The nanobody covers a surface of the gammaproteobacterial UPF0250 protein Q91_1753 that is formed by several strands, a helix and adjoining loops. This surface offers exposed methionine, leucine and tyrosine side chains alongside a cluster of lysines. All structures and changes in binding described here are computed, not measured in the laboratory.

Target sequence: MTDNPDDQHNALMDYPCEFTIKTMGLSNIEFDVIVVEIVRRHAPDLSENAVSSKFSKSKKYVSVSITLTAQNKQQMDAIYQDLTDCEHVLMSL

Starting nanobody sequence: EVQLVESGGGVVQPGRSLRLSCAASGFTIDDYNMHWVRQAPGKGLEWIGNIYFDEDTTYNPSLKSLVTISRDDSTNTLYLQMNSLRAEDTAIYYCARSERKEVGYFPINFDSWGKGTLVTVSS

The predicted pose of the binder on its target:
Amino acid sequence: MTDNPDDQHNALMDYPCEFTIKTMGLSNIEFDVIVVEIVRRHAPDLSENAVSSKFSKSKKYVSVSITLTAQNKQQMDAIYQDLTDCEHVLMSL
Amino acid sequence: EVQLVESGGGVVQPGRSLRLSCAASGFTIDDYNMHWVRQAPGKGLEWIGNIYFDEDTTYNPSLKSLVTISRDDSTNTLYLQMNSLRAEDTAIYYCARSERKEVGYFPINFDSWGKGTLVTVSS
Repeated sequence: MTDNPDDQHNALMDYPCEFTIKTMGLSNIEFDVIVVEIVRRHAPDLSENAVSSKFSKSKKYVSVSITLTAQNKQQMDAIYQDLTDCEHVLMSL
Repeated sequence: EVQLVESGGGVVQPGRSLRLSCAASGFTIDDYNMHWVRQAPGKGLEWIGNIYFDEDTTYNPSLKSLVTISRDDSTNTLYLQMNSLRAEDTAIYYCARSERKEVGYFPINFDSWGKGTLVTVSS
């Protein structure tokens, strides 16, 4: 059946495509540096213009959004695996 | 200790608006991604939308024009504004808290739920 989220999502994605990764972490660390380093492992030509950030209303959290041209599922899976493994990443989507 | 209590449901005429509230206790609401979910009679759960740590919101595309999620951190309360209500919006509405760490393409794991509040849209 097509109820598997991975099958449904992957079957509908046409690579290459533009994709925006949004992450969130505590604002009292260099969170943007951490996230950019993770993404550049798998997208080494990421430009500085691809990165934006904003604080939460309380400024306790910062979100970092990175827009890239996603080349294939393997690249994106590797990025999200590294984000999952990073203790400083509280949220990604 | 963690509690989510929905209120504001009731019987309402089609075309009207309704705002639901979810009072949170046992945690600080702006530390979590918070969600609204509903279940119509005899149907499965339907995700309505969420509000993130940074106040950005995301909505189920089929409901996006009809609903607005907001949060009042000073009262630790989550809100769902619903407009132009239809009979098919009759459901039990739940607020839910997802796990604090959410990573992945589709990261929805709810670790706490409210008891729900019933909304009935009928003439």

Residues are numbered sequentially along each chain, not by an antibody scheme. In the starting design, CDR1 meets target K60 and Y61, CDR2 lies over the strands around target K22 and M24, and CDR3 pairs with the backbone of target L90 and S92 and reaches the helix bearing Y80. Each mutant is compared with the parent, the best design up to that point.

## Mutant 1: R100F

The R100F variant shows a loss of predicted affinity and is not kept. In the parent, R100 of CDR3 lies against target Y61 and hydrogen-bonds to it. Phenylalanine could still pack against a ring, but its side chain cannot donate a hydrogen bond, which may account for the loss. The mutant cannot be placed on the target with confidence, so its contacts are unknown.

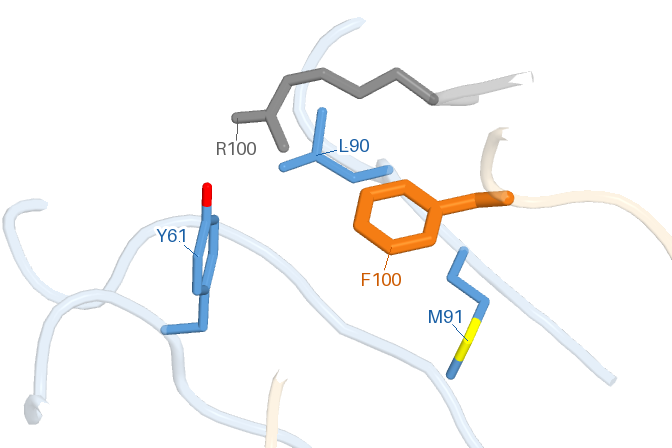
R100F laid onto the parent's pose, with the old side chain in gray, the new one in orange and target Y61, L90 and M91 in blue. Dashes in these pictures mark polar contacts in a single prediction; the text counts only contacts that most of the models share.

## Mutant 2: R100D

Once R100D is introduced, the nanobody is predicted to become a weaker binder, and the parent stands. No reliable pose emerges. Aspartate reverses the charge and is much shorter than arginine, so it probably cannot reproduce the contact with target Y61.

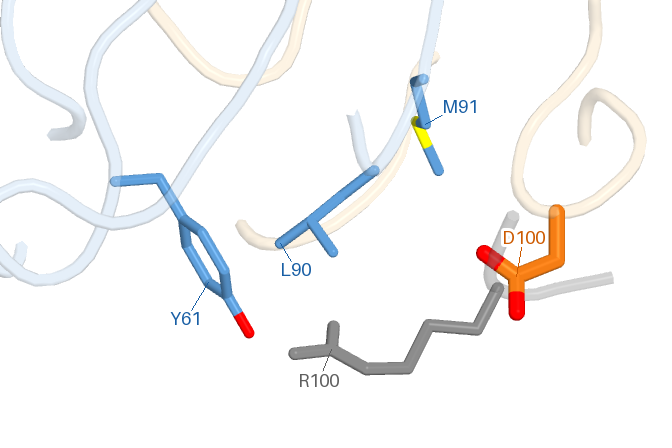
R100D beside target Y61, L90 and M91.

## Mutant 3: D54L

Under D54L, the modelled interface becomes weaker, so the aspartate stays. Binder D54, in CDR2, forms a salt bridge with target K22, hydrogen-bonds to S63, makes a backbone hydrogen bond with K54 and packs against M24, K54 and S56. The mutant's placement is uncertain, but leucine can supply neither the charge nor the side-chain hydrogen bond, a likely cost among these polar neighbors.

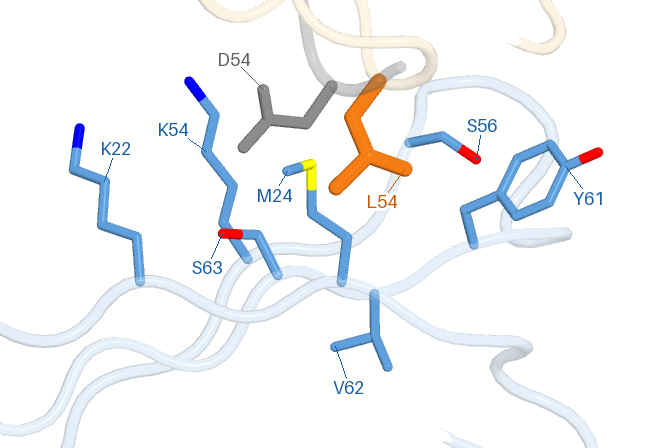
D54L among target K22, M24, K54, S56 and S63.

## Mutant 4: E55G+R100T

With E55G+R100T, predicted binding gets worse, and neither mutation is kept. Binder E55 rests against target K57 and hydrogen-bonds to its backbone. Glycine removes that side chain and may loosen CDR2, while threonine at binder position 100 has little of arginine's reach toward target Y61. The complex is not modelled reliably, and the loss cannot be divided between the mutations.

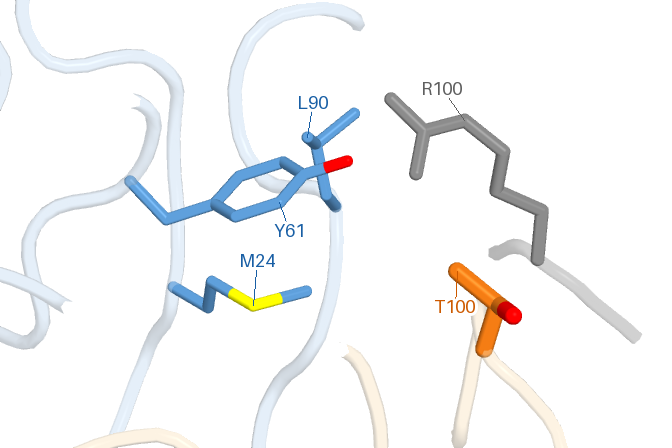
R100T near target M24, Y61 and L90.

## Mutant 5: F53Y+Y105D

If the binder acquires F53Y+Y105D, the complex is expected to be less stable, and the parent is retained. Binder F53 sits on target M24, Y61 and L90, while binder Y105 packs against target H9 and Y80 and hydrogen-bonds to D77. F53Y adds a hydroxyl at a largely nonpolar patch, and Y105D replaces a ring with a negative charge near target D77. Either could be unfavorable, and there is no dependable pose to distinguish them.

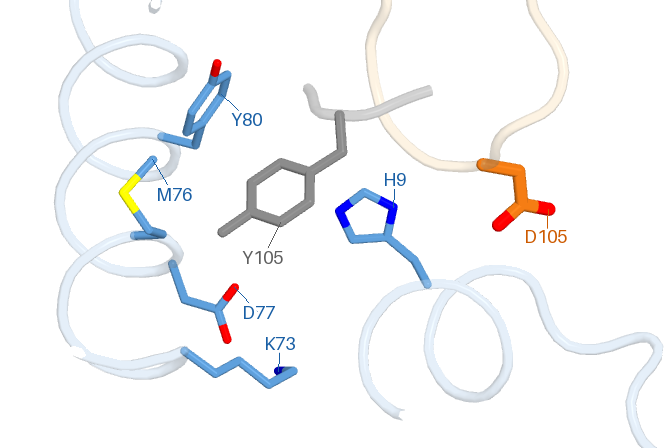
Y105D superposed on the parent's pose, with target H9, D77 and Y80.

## Mutant 6: E55T

E55T is predicted to leave the nanobody binding less tightly and is dropped. Its binding mode is unresolved. Threonine is short, branched and neutral, and may fail to reach the backbone of target K57 as glutamate does.

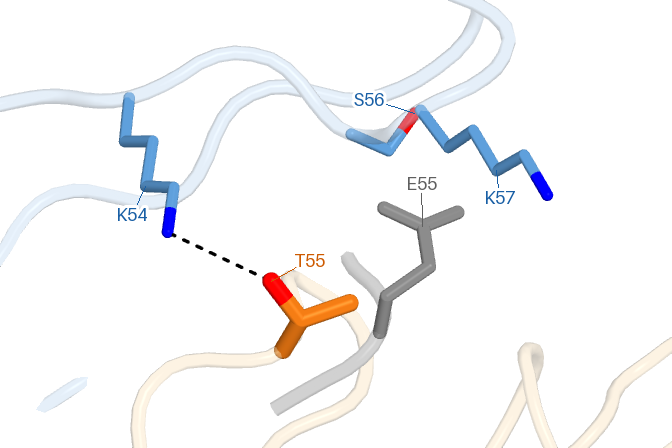
E55T next to target K54, S56 and K57.

## Mutant 7: R100F+Y105F

The R100F+Y105F variant loses predicted affinity, leaving the parent in place. The mutations remove the groups that hydrogen-bond to target Y61 and D77, respectively, and no trustworthy arrangement of the complex results. Because R100F is already unfavorable alone, this mutant says little about the hydroxyl of binder Y105.

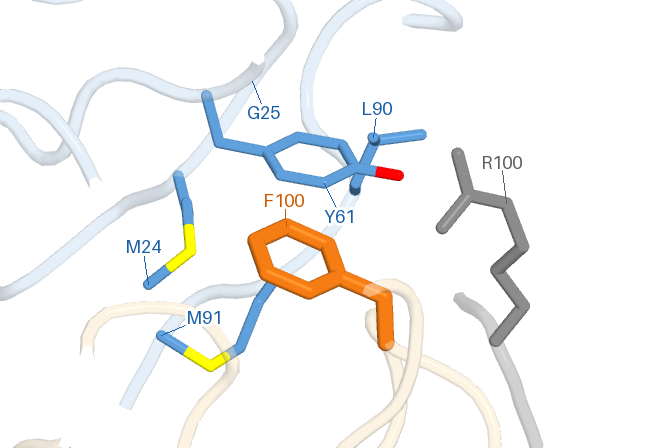
R100F in the double mutant, overlaid on the parent's pose near target M24, Y61, L90 and M91.

## Mutant 8: E55H

Once E55H is introduced, computed binding weakens, and glutamate is retained. The new contacts cannot be assigned with confidence. Histidine can form hydrogen bonds, but its rigid ring probably does not meet the backbone of target K57 as a flexible carboxylate side chain does.

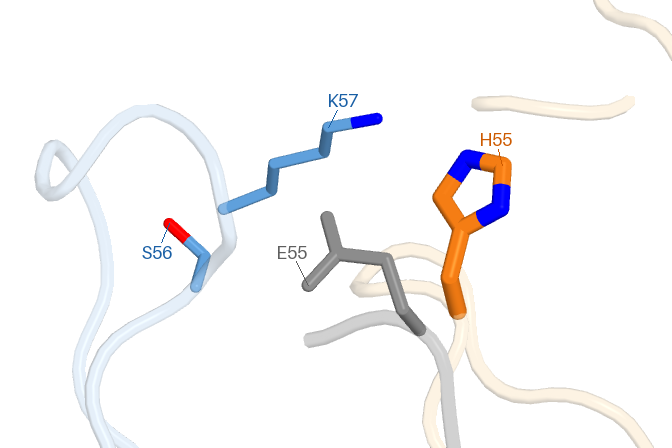
E55H beside target S56 and K57.

## Mutant 9: D54N

Under D54N, the interface is predicted to weaken, so the parent is unchanged. Asparagine nearly matches aspartate in size and can still hydrogen-bond, but it cannot form the salt bridge with target K22. Although the pose is uncertain, this result and D54L together suggest that the negative charge matters here.

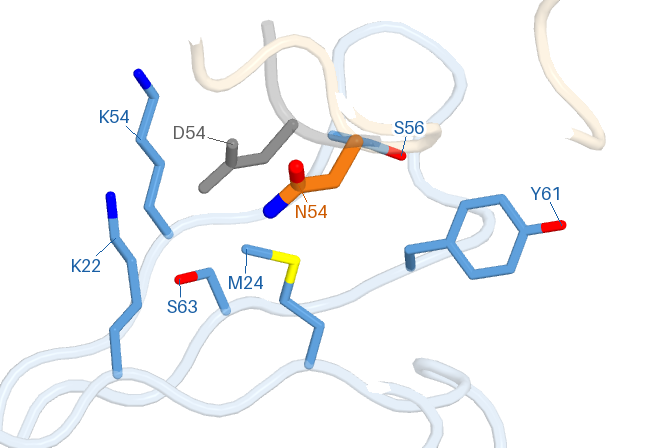
D54N with target K22, M24, K54 and S63.

## Mutant 10: D30K+R100N

For D30K+R100N, modelled binding gets worse, and both mutations are set aside. Binder D30, in CDR1, only grazes target S58 and Y61, whereas binder R100 engages Y61 directly. The mutant has no well-defined placement. The loss fits the other replacements of R100, but an effect of the charge reversal at position 30 cannot be excluded.

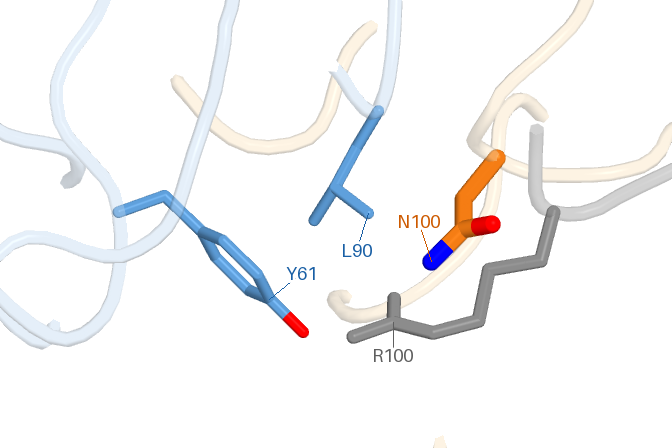
R100N laid onto the parent's pose beside target Y61 and L90.

## Mutant 11: Y52R

If the binder takes on Y52R, the predicted complex is less stable, and tyrosine stays. Binder Y52 covers target M24, M91 and L93, a hydrophobic patch on the strands. Burying a charged guanidinium group there would probably be costly, although the mutant's structure is too uncertain to confirm this.

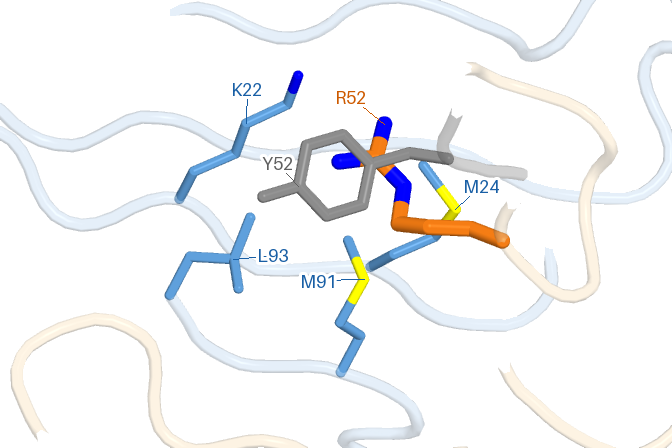
Y52R near target K22, M24, M91 and L93.

## Mutant 12: K101R

K101R is predicted to leave the nanobody binding more tightly, and this mutant becomes the parent. Like lysine, arginine at this CDR3 position hydrogen-bonds to the backbone of target T84, C86 and V89, where the helix gives way to a loop. It also packs against target L90. Elsewhere, binder F53 gains contact with target M91, and binder V103 with target V89 and M91. The broad, flat guanidinium group is well suited to a cluster of backbone carbonyls and may seat CDR3 more closely.

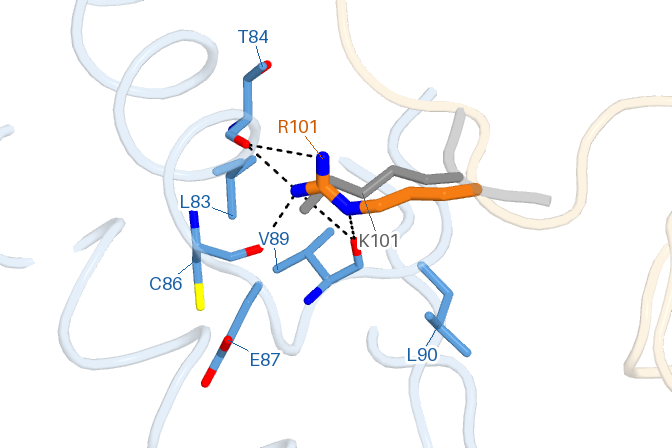
K101R with target T84, C86, V89 and L90.

## Mutant 13: E55D

The E55D variant has lower predicted affinity than the new parent and is not carried forward. Aspartate keeps both the packing against target K57 and the hydrogen bond to its backbone, while binder Y105 loses contact with target H9. The local contacts do not explain the result. Possibly the shorter side chain holds on to K57 only through a shift of the binder.

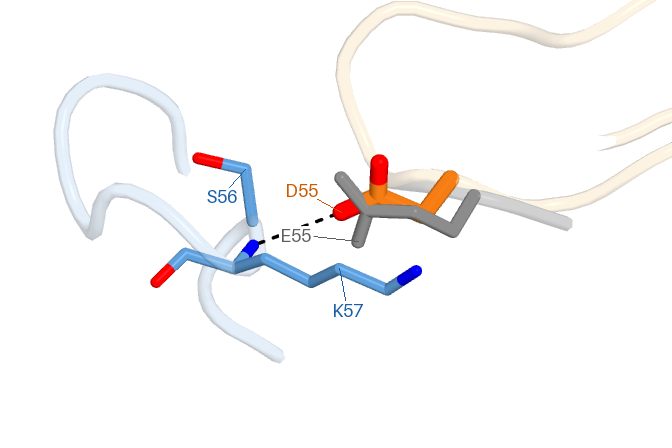
E55D next to target S56 and K57.

## Mutant 14: F53L

Once F53L is introduced, the nanobody is predicted to become a tighter binder, and the mutation joins K101R in the parent. Leucine retains the packing against target Y61, L90 and M91 but gives up M24, and binder Y105 loses its contact with target Y80. These losses do not account for a gain. A smaller aliphatic side chain may simply fit the patch with less strain than a rigid ring.

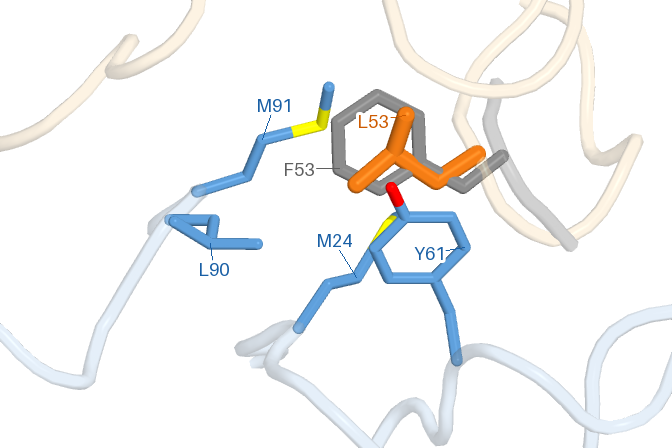
F53L amid target M24, Y61, L90 and M91.

## Mutant 15: N33S+G104L

Under N33S+G104L, the computed interface becomes stronger, and both mutations pass into the parent. In CDR1, serine touches target M91 as asparagine does. In CDR3, leucine preserves glycine's backbone hydrogen bond to target S92 and adds packing against H9 and Y80. Binder D30 gains a hydrogen bond to target S58, and binder L53 and Y105 now reach target M24 and Y80, respectively. The added nonpolar surface at position 104 is a plausible contributor, but neither mutation is tested alone.

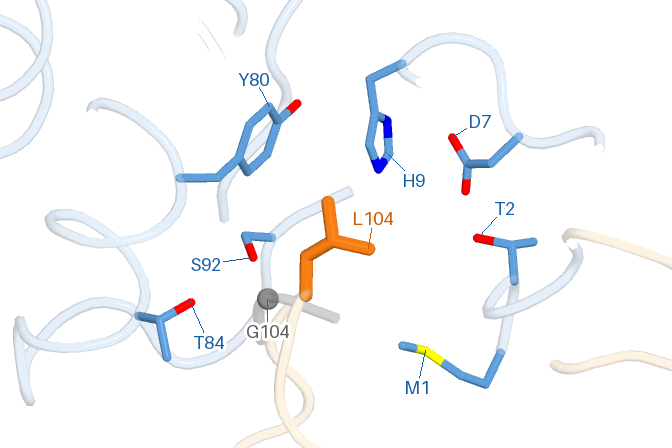
G104L with target H9, Y80, T84 and S92.

## Mutant 16: L53F

With L53F, predicted binding gets worse, so the parent keeps leucine. Both side chains contact target M24, Y61, L90 and M91. Binder D54 gains a backbone hydrogen bond to target K54, while binder E55 loses its packing against target S56. This exchange gives no clear explanation, but the preference for leucine agrees with F53L in a different background.

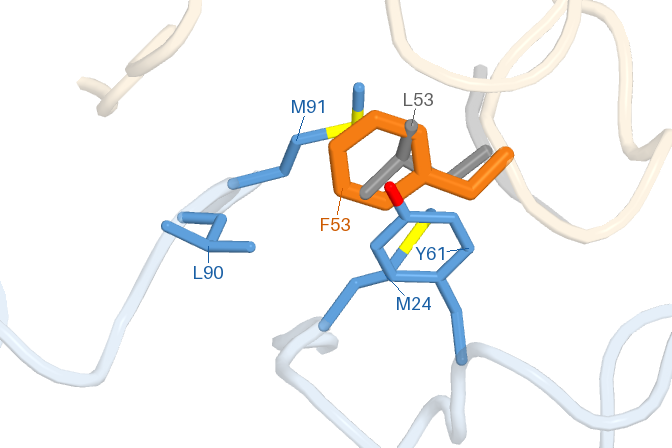
L53F amid target M24, Y61, L90 and M91.

## Final design and preferences of the target

The best design carries N33S+F53L+K101R+G104L. Its predicted binding is far better than that of the starting design, and its interface is modelled with confidence.

Final nanobody sequence: EVQLVESGGGVVQPGRSLRLSCAASGFTIDDYSMHWVRQAPGKGLEWIGNIYLDEDTTYNPSLKSLVTISRDDSTNTLYLQMNSLRAEDTAIYYCARSERREVLYFPINFDSWGKGTLVTVSS

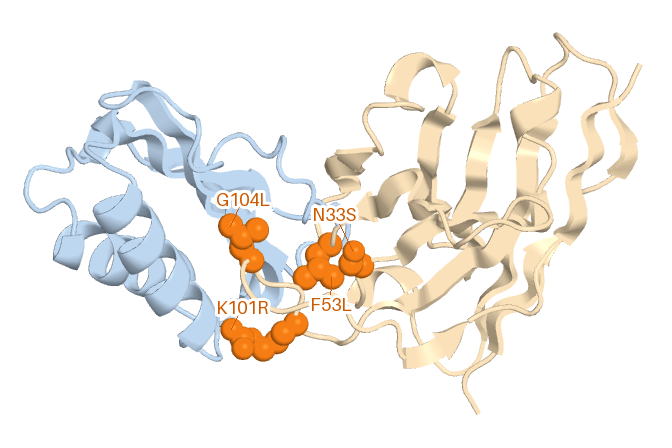
The whole final complex, with the target in pale blue, the binder in pale orange and the side chains that differ from the start as orange spheres.

The predictions favor acidic binder residues opposite the target's lysines, with D54 and D56 facing target K22 and K54, and D30 and D31 facing target K60. Glutamate is preferred at binder position 55, against the backbone of target K57. The hydrophobic strand surface around target M24, L90, M91 and L93 suits tyrosine at binder position 52 and leucine over phenylalanine at 53.

In CDR3, the predictions favor arginine both at 100, against target Y61, and at 101, against the backbone at the end of the helix. Binder E102 pairs with the target strand through its main chain, and the nonpolar or aromatic V103, L104, Y105 and F106 cover the helix and its surroundings. L104 is supported only in combination with S33.

On the same evidence, a binder should avoid neutralizing position 54, shortening or neutralizing 55, placing a positive charge at 52, or giving up arginine at 100.